# Antibody Fv variants against a bacterial Fe-S oxidoreductase

Our target is an Fe-S oxidoreductase from bacteria: MQLGTRWSVGATAPEAVPPAVRVAIASEEQILRDQQVDTTAWRWTLTWLERRPVVELDDGTTIRQHADGSISLTRPDPDDD

Our starting Fv, with VH and VL each numbered sequentially, is: VH: QVQLQESGPGLVKPSETLSLTCTVSGFSVSDYMLHWVRQAPGKGLEWLGVIDGSGNTDYNTPFTSRLTISVDTSKNQFSLKLSSVTAADTAVYYCARSNALYFSHWGQGTLVTVSS VL: EIVLTQSPDFQSVTPKEKVTITCRASQSVDDFLHWYQQKPDQSPKLLIKHASILQSGIPSRFSGSGSGTDFTLTINSLEAEDAATYYCQQTYSSPWTFGQGTKLEIK

Backbone model:
């Protein structure tokens, strides 16, 4: 596991974040704004397993990029909280 | 809904290979990072390693020569093999799930005793 | 490898009292420090992530603070069901490590 980086919702994601993941982050932040979710205390976390980025929001929302470049997003289950 | 369940032999002879399987339900192993953590009787927690749905792994340093973690996405399972065990490997073994870093869901644990 | 040292190892406490447990890291882990509760014969349960973020479903009497090397878990008004062993965990750097645990018992 590589050292993680954290940043606030609404701030510019680190340059290490891959382009497709950066787009997914922006899309998720727009959804949160549209839903009027209070994210003032939340941060994103970027970490890596073997060169695969994993990005997680403090609510449990997770964005992954797979080897073929595709992006998957999972949201917290009702039972996770 | 989300469940993880460890299974495997409760007794293993010294020098042999400890082998456990974690069967999961309520989620796909390919969507999360999956961990093995152990706890020797009366002792604290020790992280053993992690695997993702593509088979990428990271192992705790003292186990790199003896530990193999594997995933079987078609069975929705992941497994642990620990070779050349000694009495020091006697512990409750937990499987656990994370999105990235912290362990939000745990199995119930299974005791494995290493004894002749 | 980052060593996490908890204090105290053991504490016998009275209900309704405030309890403070500390975790000290051998080097900075920023806020990559998480807290778990483990009741006897049960698996661990996530309480707090990233030093201070309460996991959903956890009672508000639990809180966490700290950054860098010094971290605190606080139980503001202890309940009888809080008798358990508490562990801190760092995920700043592999290998991920846990503190040795703090056992709370009810008087």
């Amino acid at each position: 596991m590589q050292l993680g980086t954290r940043w606030s919702v609404g701030a510019t994601a680190p340059e290490a974040v891959p382009p497709a993941v950066r787009v997914a982050i922006a899309s998720e932040e727009q959804i949160l704004r549209d839903q009027q979710v209070d994210t003032t205390a939340w941060r994103w976390t970027l970490t890596w397993l073997e060169r695969r980025p994993v990005v997680e929001l403090d609510d449990g929302t997770t964005i992954r990029q797979h080897a073929d470049g595709s992006i998957s997003l999972t949201r917290p289950d009702p039972d996770d909280d | 809904q989300v469940q993880l369940q460890e299974s495997g032999p409760g007794l293993v002879k010294p020098s042999e290979t400890l082998s456990l399987t974690c069967t999961v339900s309520g989620f796909s192993v390919s969507d999360y990072m999956l961990h093995w953590v152990r706890q020797a009787p009366g002792k604290g927690l020790e992280w053993l390693g992690v695997i993702d749905g593509s088979g990428n792994t990271d192992y705790n340093t003292p186990f790199t020569s003896r530990l193999t973690i594997s995933v079987d996405t078609s069975k929705n399972q992941f497994s642990l093999k620990l070779s050349s065990v000694t009495a020091a490997d006697t512990a409750v073994y937990y499987c656990a799930r994370s999105n990235a870093l912290y362990f939000s869901h745990w199995g119930q644990g299974t005791l494995v005793t290493v004894s002749s | 490898e980052i060593v996490l040292t908890q204090s105290p190892d053991f504490q016998s406490v009275t209900p309704k009292e405030k309890v403070t447990i500390t975790c000290r890291a051998s080097q900075s882990v920023d806020d990559f420090l998480h807290w778990y509760q483990q009741k006897p014969d049960q698996s661990p349960k996530l309480l707090i992530k990233h030093a201070s973020i309460l996991q959903s479903g956890i009672p508000s009497r639990f809180s966490g603070s700290g950054s860098g090397t010094d971290f605190t878990l606080t139980i503001n008004s202890l309940e009888a069901e809080d008798a358990a062993t508490y562990y801190c965990q760092q995920t700043y750097s592999s290998p991920w490590t846990f503190g040795q645990g703090t056992k709370l018992e009810i008087k």

The structures and binding effects we discuss here are all computed predictions, and none has been measured.

## CDR-L2 and CDR-H3

We begin with VL S56T, in CDR-L2, which is predicted to leave binding about the same. The serine has no stable contact with the target, and the threonine only grazes target D80. Nearby, VL K49 settles against target D58 and VL I53 against target A41, without evident benefit. The extra methyl group seems to have little to do here, so the starting design remains the parent, the design on which we build and compare.

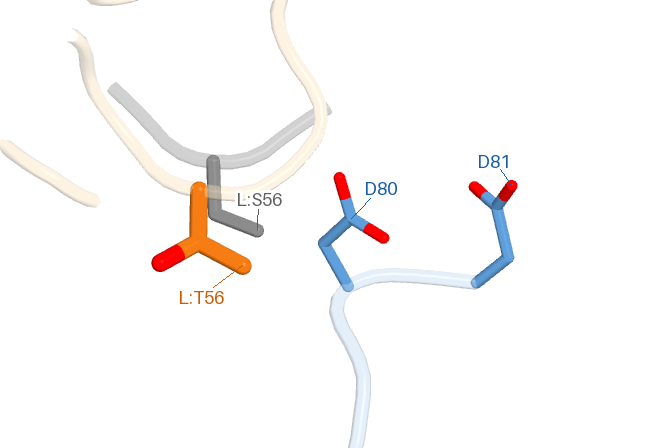
VL S56T is shown near target D80 and D81, with the old side chain gray, the new one orange and the target's residues blue. These views use one predicted model apiece and draw its polar contacts as dashes; the text goes by what most predictions agree on, which may be fewer bonds.

Now take VH L101D, in CDR-H3. This replacement is predicted to weaken binding. The leucine rests against T47, on a target strand, whereas the aspartate cannot be placed reliably, so we have no new contacts to read. A plausible cost is that a charged group must shed water to occupy a spot where a hydrocarbon sits comfortably. The parent keeps its leucine.

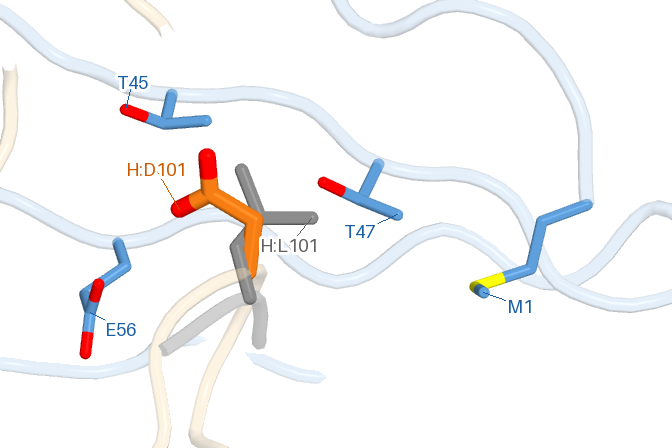
VH L101D is shown with target M1, T45, T47 and E56.

At the same position, VH L101V is predicted to strengthen binding. Where leucine meets target T47, valine lies against both T45 and T47. The light chain gains too: VL F32 reaches target T5, VL H50 hydrogen-bonds to target T45, and VL Y92 forms a backbone hydrogen bond with target G4. We can infer that a shorter, branched side chain stays nonpolar while letting the surrounding loops sit closer. This variant becomes the parent.

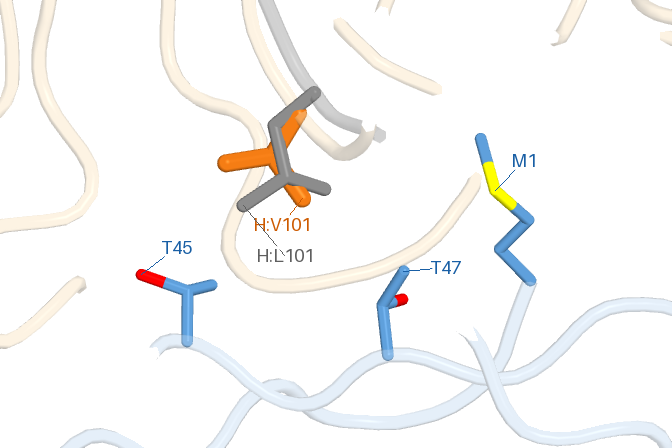
VH L101V appears beside target M1, T45 and T47.

## CDR-H1 and CDR-L1

With VH M33F, in CDR-H1, the prediction is weaker binding. Phenylalanine touches the same nonpolar target residues as methionine: M1, L49 and V54. The losses appear across the interface, where VL F32 leaves target T5 and VL Y92 loses its backbone bond to target G4. Perhaps the bulky, rigid ring props the surfaces apart. We set it aside.

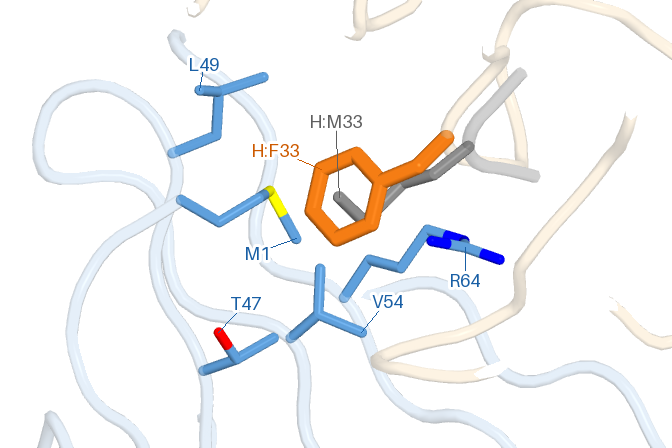
VH M33F is drawn among target M1, T47, L49, V54 and R64.

VL F32Y, in CDR-L1, is predicted to weaken binding greatly. The phenylalanine lies across target G4, T5, R6 and T45, while the tyrosine meets L3 and R6. The backbone bond between VL Y92 and target G4 disappears, as does the contact of VL S94 with target M1. A single added hydroxyl apparently disturbs a closely fitted ring, and the parent stays as it is.

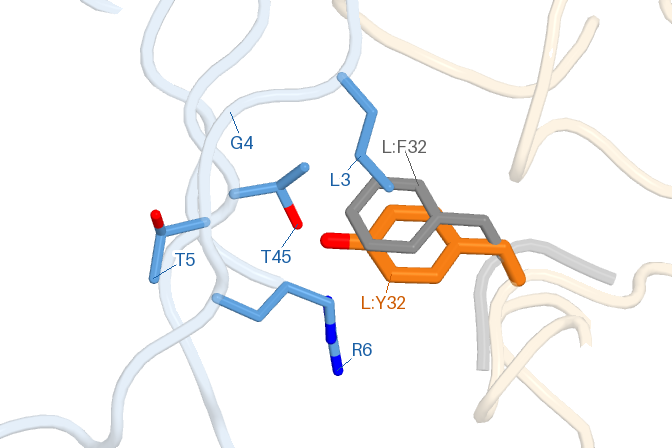
VL F32Y is shown with target L3, G4, T5, R6 and T45.

Back in CDR-H1, VH D31N makes no appreciable difference to predicted binding. This residue hydrogen-bonds to target R64 through its own backbone, which asparagine does as well as aspartate. The amide also leans on target T74, with no clear reward. The negative charge therefore seems dispensable here, but the replacement is not carried forward.

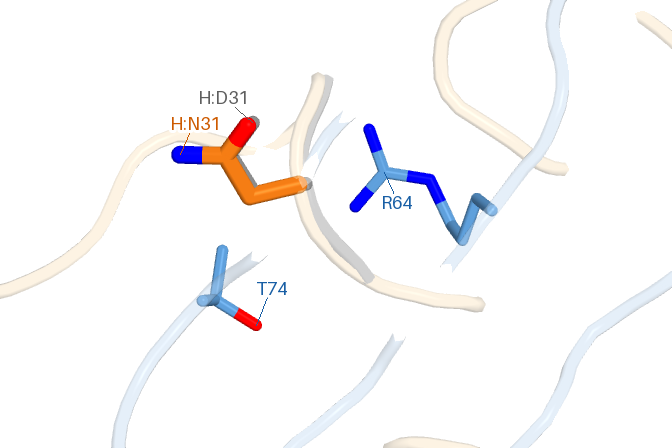
VH D31N appears with target R64 and T74.

What about the aspartate in CDR-L1? VL D31Y is predicted to weaken binding. In the parent, this aspartate lies against target R6 and forms a salt bridge with it, while tyrosine scarcely reaches that arginine. Elsewhere, VH N56 gains a hydrogen bond to target R52 and VL H50 moves against target T45, but the lost charge pairing probably matters more. We keep the aspartate.

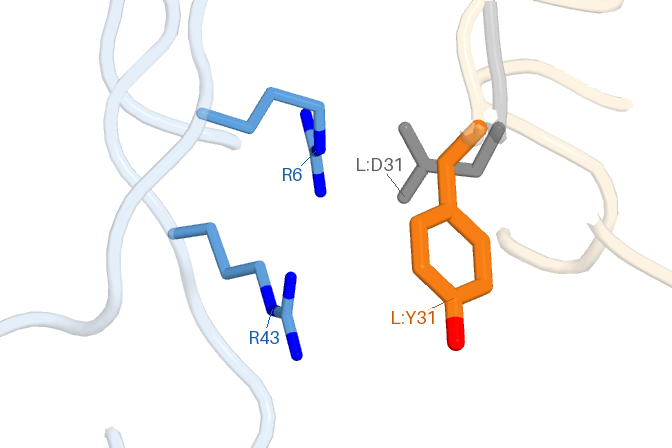
VL D31Y is drawn beside target R6 and R43.

## The VL framework, CDR-H2 and CDR-L3

For the framework replacement VL K49H, modelled binding weakens. Both lysine and histidine hydrogen-bond to the backbone of target D58, and histidine also presses against that residue. Meanwhile, VL S94 loses touch with target M1. The local contacts do not explain the result, although giving up a full positive charge near an acidic residue may contribute. Lysine stays.

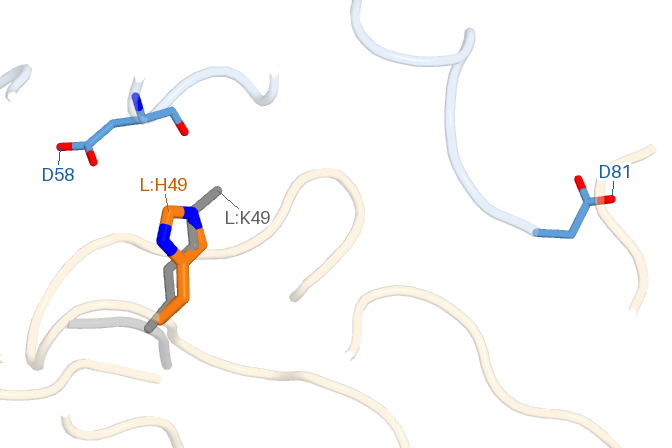
VL K49H is shown with target D58 and D81.

VH T57V, in CDR-H2, leaves predicted binding essentially unchanged. Either residue uses its backbone to hydrogen-bond to target E50. Valine keeps the branched shape of threonine while trading a hydroxyl for a methyl, which suggests that the hydroxyl contributes little. We continue with the same parent.

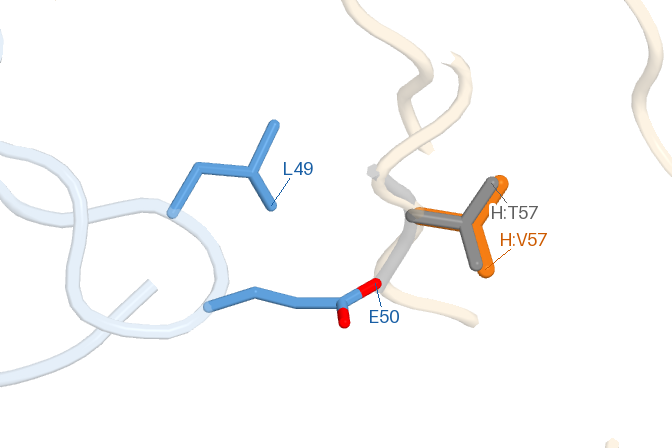
VH T57V appears next to target L49 and E50.

In CDR-L3, VL Y92F is predicted to bind about as well as the parent. Both rings rest on target L3, and both residues pair their backbone with that of target G4. Neither interaction uses the tyrosine hydroxyl, which is presumably why it can go. With nothing gained, the tyrosine is retained.

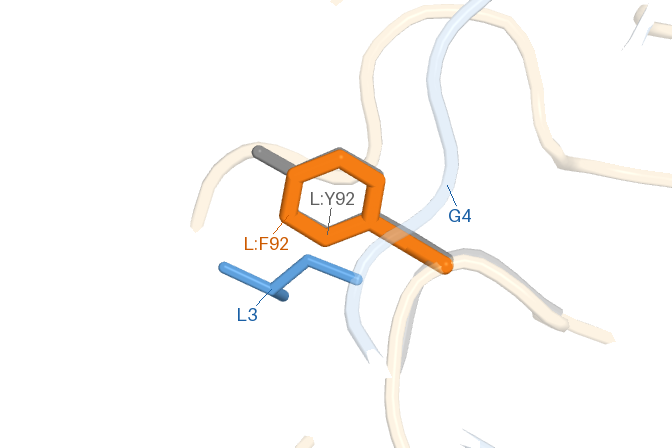
VL Y92F is drawn with target L3 and G4.

## Back to CDR-L1 and CDR-H1

Now consider VL D31E, for which computed binding holds steady. Aspartate lies against target R6 and pairs with its charge. The longer glutamate gives up that close packing but forms salt bridges with both target R6 and R43, and VL H50 gains contact with target T45. Set beside the tyrosine variant, this suggests that the negative charge matters more than the length. The parent is unchanged.

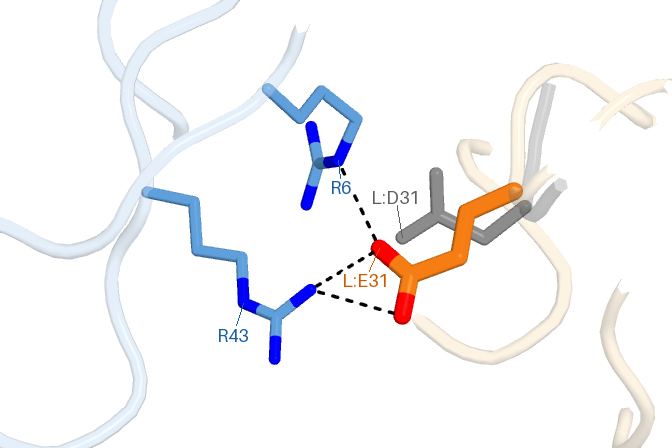
VL D31E is shown near target R6 and R43.

Stronger binding is predicted for VH M33L. Methionine touches target M1, L49 and V54, and leucine keeps M1 and V54. VH N99 also stops leaning on target T62, and VL K49 loses its bond to the backbone of target D58, so the contacts alone do not explain the gain. Leucine may fit this nonpolar patch with less flexibility to surrender than methionine and less bulk than phenylalanine. Our new parent carries VH M33L/L101V.

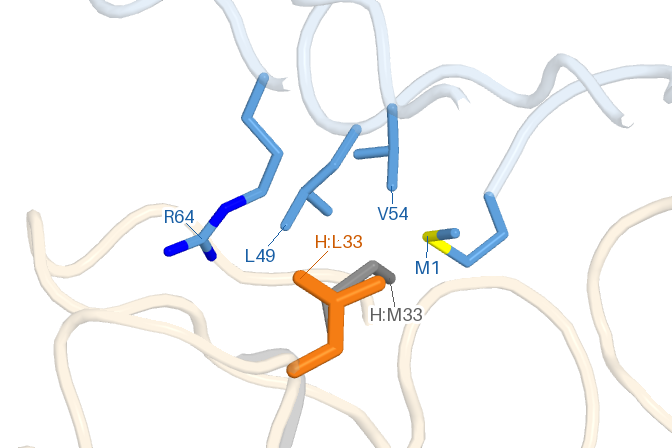
VH M33L appears among target M1, L49, V54 and R64.

On this parent, VL F32Q is predicted to weaken binding sharply. Glutamine hydrogen-bonds to the backbone of target G4 and still lies against R6, but the ring's packing with target G4, T5 and T45 is gone. VH N99 and VL K49 recover the contacts they just lost. However, VH Y32 leaves target T74, VH R97 loses its salt bridge to target D77, and VL S94 loses its backbone bond to target M1. A flexible amide seems a poor substitute for a broad, flat ring, and we do not keep it.

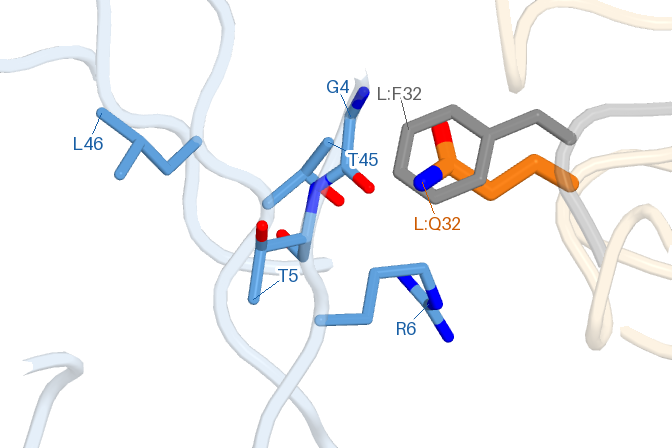
VL F32Q is drawn with target G4, T5, R6, T45 and L46.

VL F32Y returns, now alongside VH L33, and the prediction is again much weaker binding. This time tyrosine keeps target R6 and T45 and hydrogen-bonds to the backbone of T5, but no longer lies against G4 and T5. VL K49 and I53 pick up contacts with target D58, while VL Y92 once more loses its backbone bond to target G4. With tyrosine as with glutamine, a new hydrogen bond apparently cannot repay the disturbed fit. Phenylalanine stays.

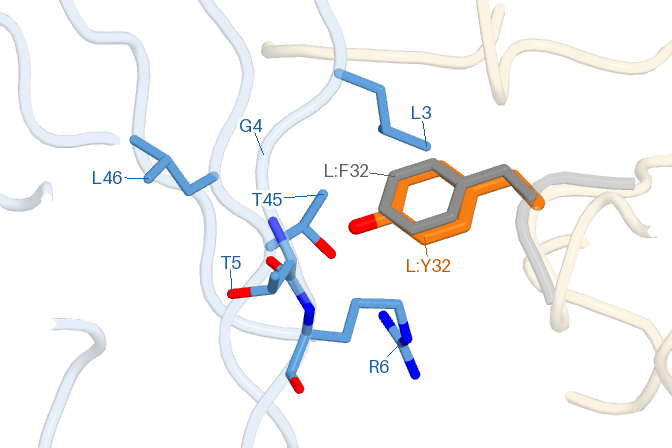
VL F32Y is shown among target L3, G4, T5, R6, T45 and L46.

## CDR-H3 and CDR-H2

VH A100V, in CDR-H3, is predicted to weaken binding by a large margin. Alanine sits against target E56, and valine extends this to target T47, V54 and V55. VH S54 gains a hydrogen bond to target R52 and VL I53 meets target D58. Yet the salt bridge from VH R97 to target D77 breaks, as does the backbone bond from VL S94 to target M1. The valine's extra contacts may really reflect crowding, and the parent keeps alanine.

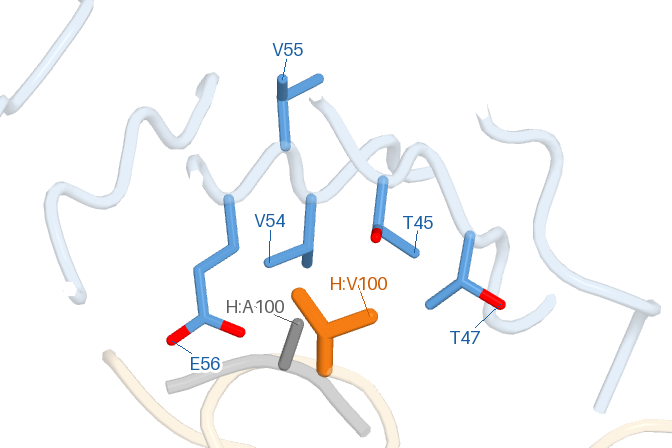
VH A100V appears with target T45, T47, V54, V55 and E56.

With VH A100T, predicted binding is also weaker than the parent's. Threonine keeps the contact with target E56, adds a hydrogen bond to it and reaches target T45 and T47, but the Fv shifts on the target. VH Y32 moves from target T74 to R64, VH L33 moves from target V54 to L49, and VH D52 loses target L49. Polar or not, a branched side chain seems too large here, so alanine remains.

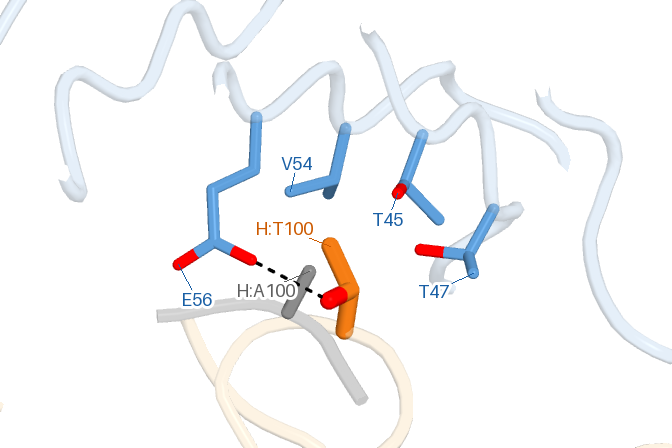
VH A100T is drawn beside target T45, T47, V54 and E56.

In CDR-H2, VH S54D is predicted to strengthen binding. Serine only brushes target H66, whereas aspartate lies against the histidine and hydrogen-bonds to it. A carboxylate reaches farther than a serine hydroxyl and is a good acceptor for an imidazole NH, which probably turns a marginal contact into a useful one. This replacement is kept.

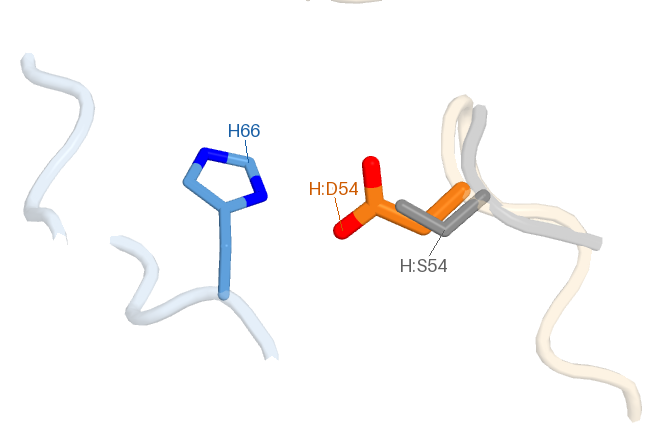
VH S54D is shown next to target H66.

## The interface as a whole

The best design in the series carries VH M33L/S54D/L101V with the starting VL. It is predicted to bind far more strongly than the start, and its interface is modelled with confidence.

Here is its sequence: VH: QVQLQESGPGLVKPSETLSLTCTVSGFSVSDYLLHWVRQAPGKGLEWLGVIDGDGNTDYNTPFTSRLTISVDTSKNQFSLKLSSVTAADTAVYYCARSNAVYFSHWGQGTLVTVSS VL: EIVLTQSPDFQSVTPKEKVTITCRASQSVDDFLHWYQQKPDQSPKLLIKHASILQSGIPSRFSGSGSGTDFTLTINSLEAEDAATYYCQQTYSSPWTFGQGTKLEIK

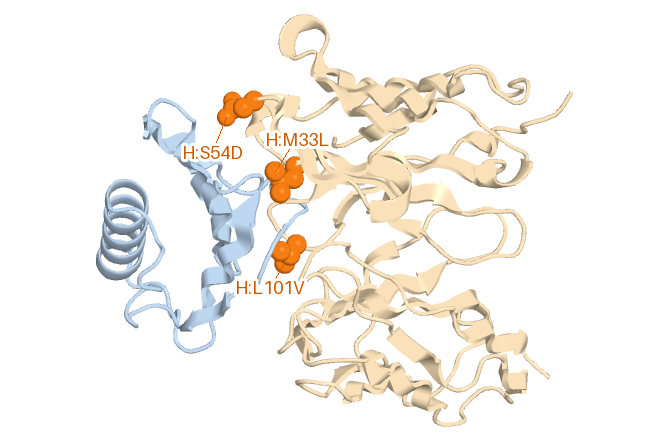
The whole final complex is shown with the target pale blue, the binder pale orange and the side chains that differ from the start as orange spheres.

So what does this target want from a binder? Against its strands, the predictions favor nonpolar side chains of carefully matched size: valine at VH 101 over target T45 and T47, leucine at VH 33 against target V54 and nearby M1, and a small alanine at VH 100 beside target E56. At VL 32, they favor a plain phenylalanine ring across target G4, T5, R6 and T45.

Around that packing, they favor an acid at VL 31 facing target R6 and R43, and aspartate at VH 54 facing target H66. The modelled interface also has VH N99 and Y102 bonding to target E56 and VH R97 pairing with target D77 and D80, though no variant tests those positions. Conservative replacements appear tolerated at VL 56, and at VH 31, VH 57 and VL 92, where the hydrogen bonds come from the backbone.

The predictions disfavor aspartate at VH 101, phenylalanine at VH 33, tyrosine at VL 31 and histidine at VL 49. Above all, they favor keeping polar groups off VL 32 and extra bulk off VH 100, even when a replacement offers new contacts.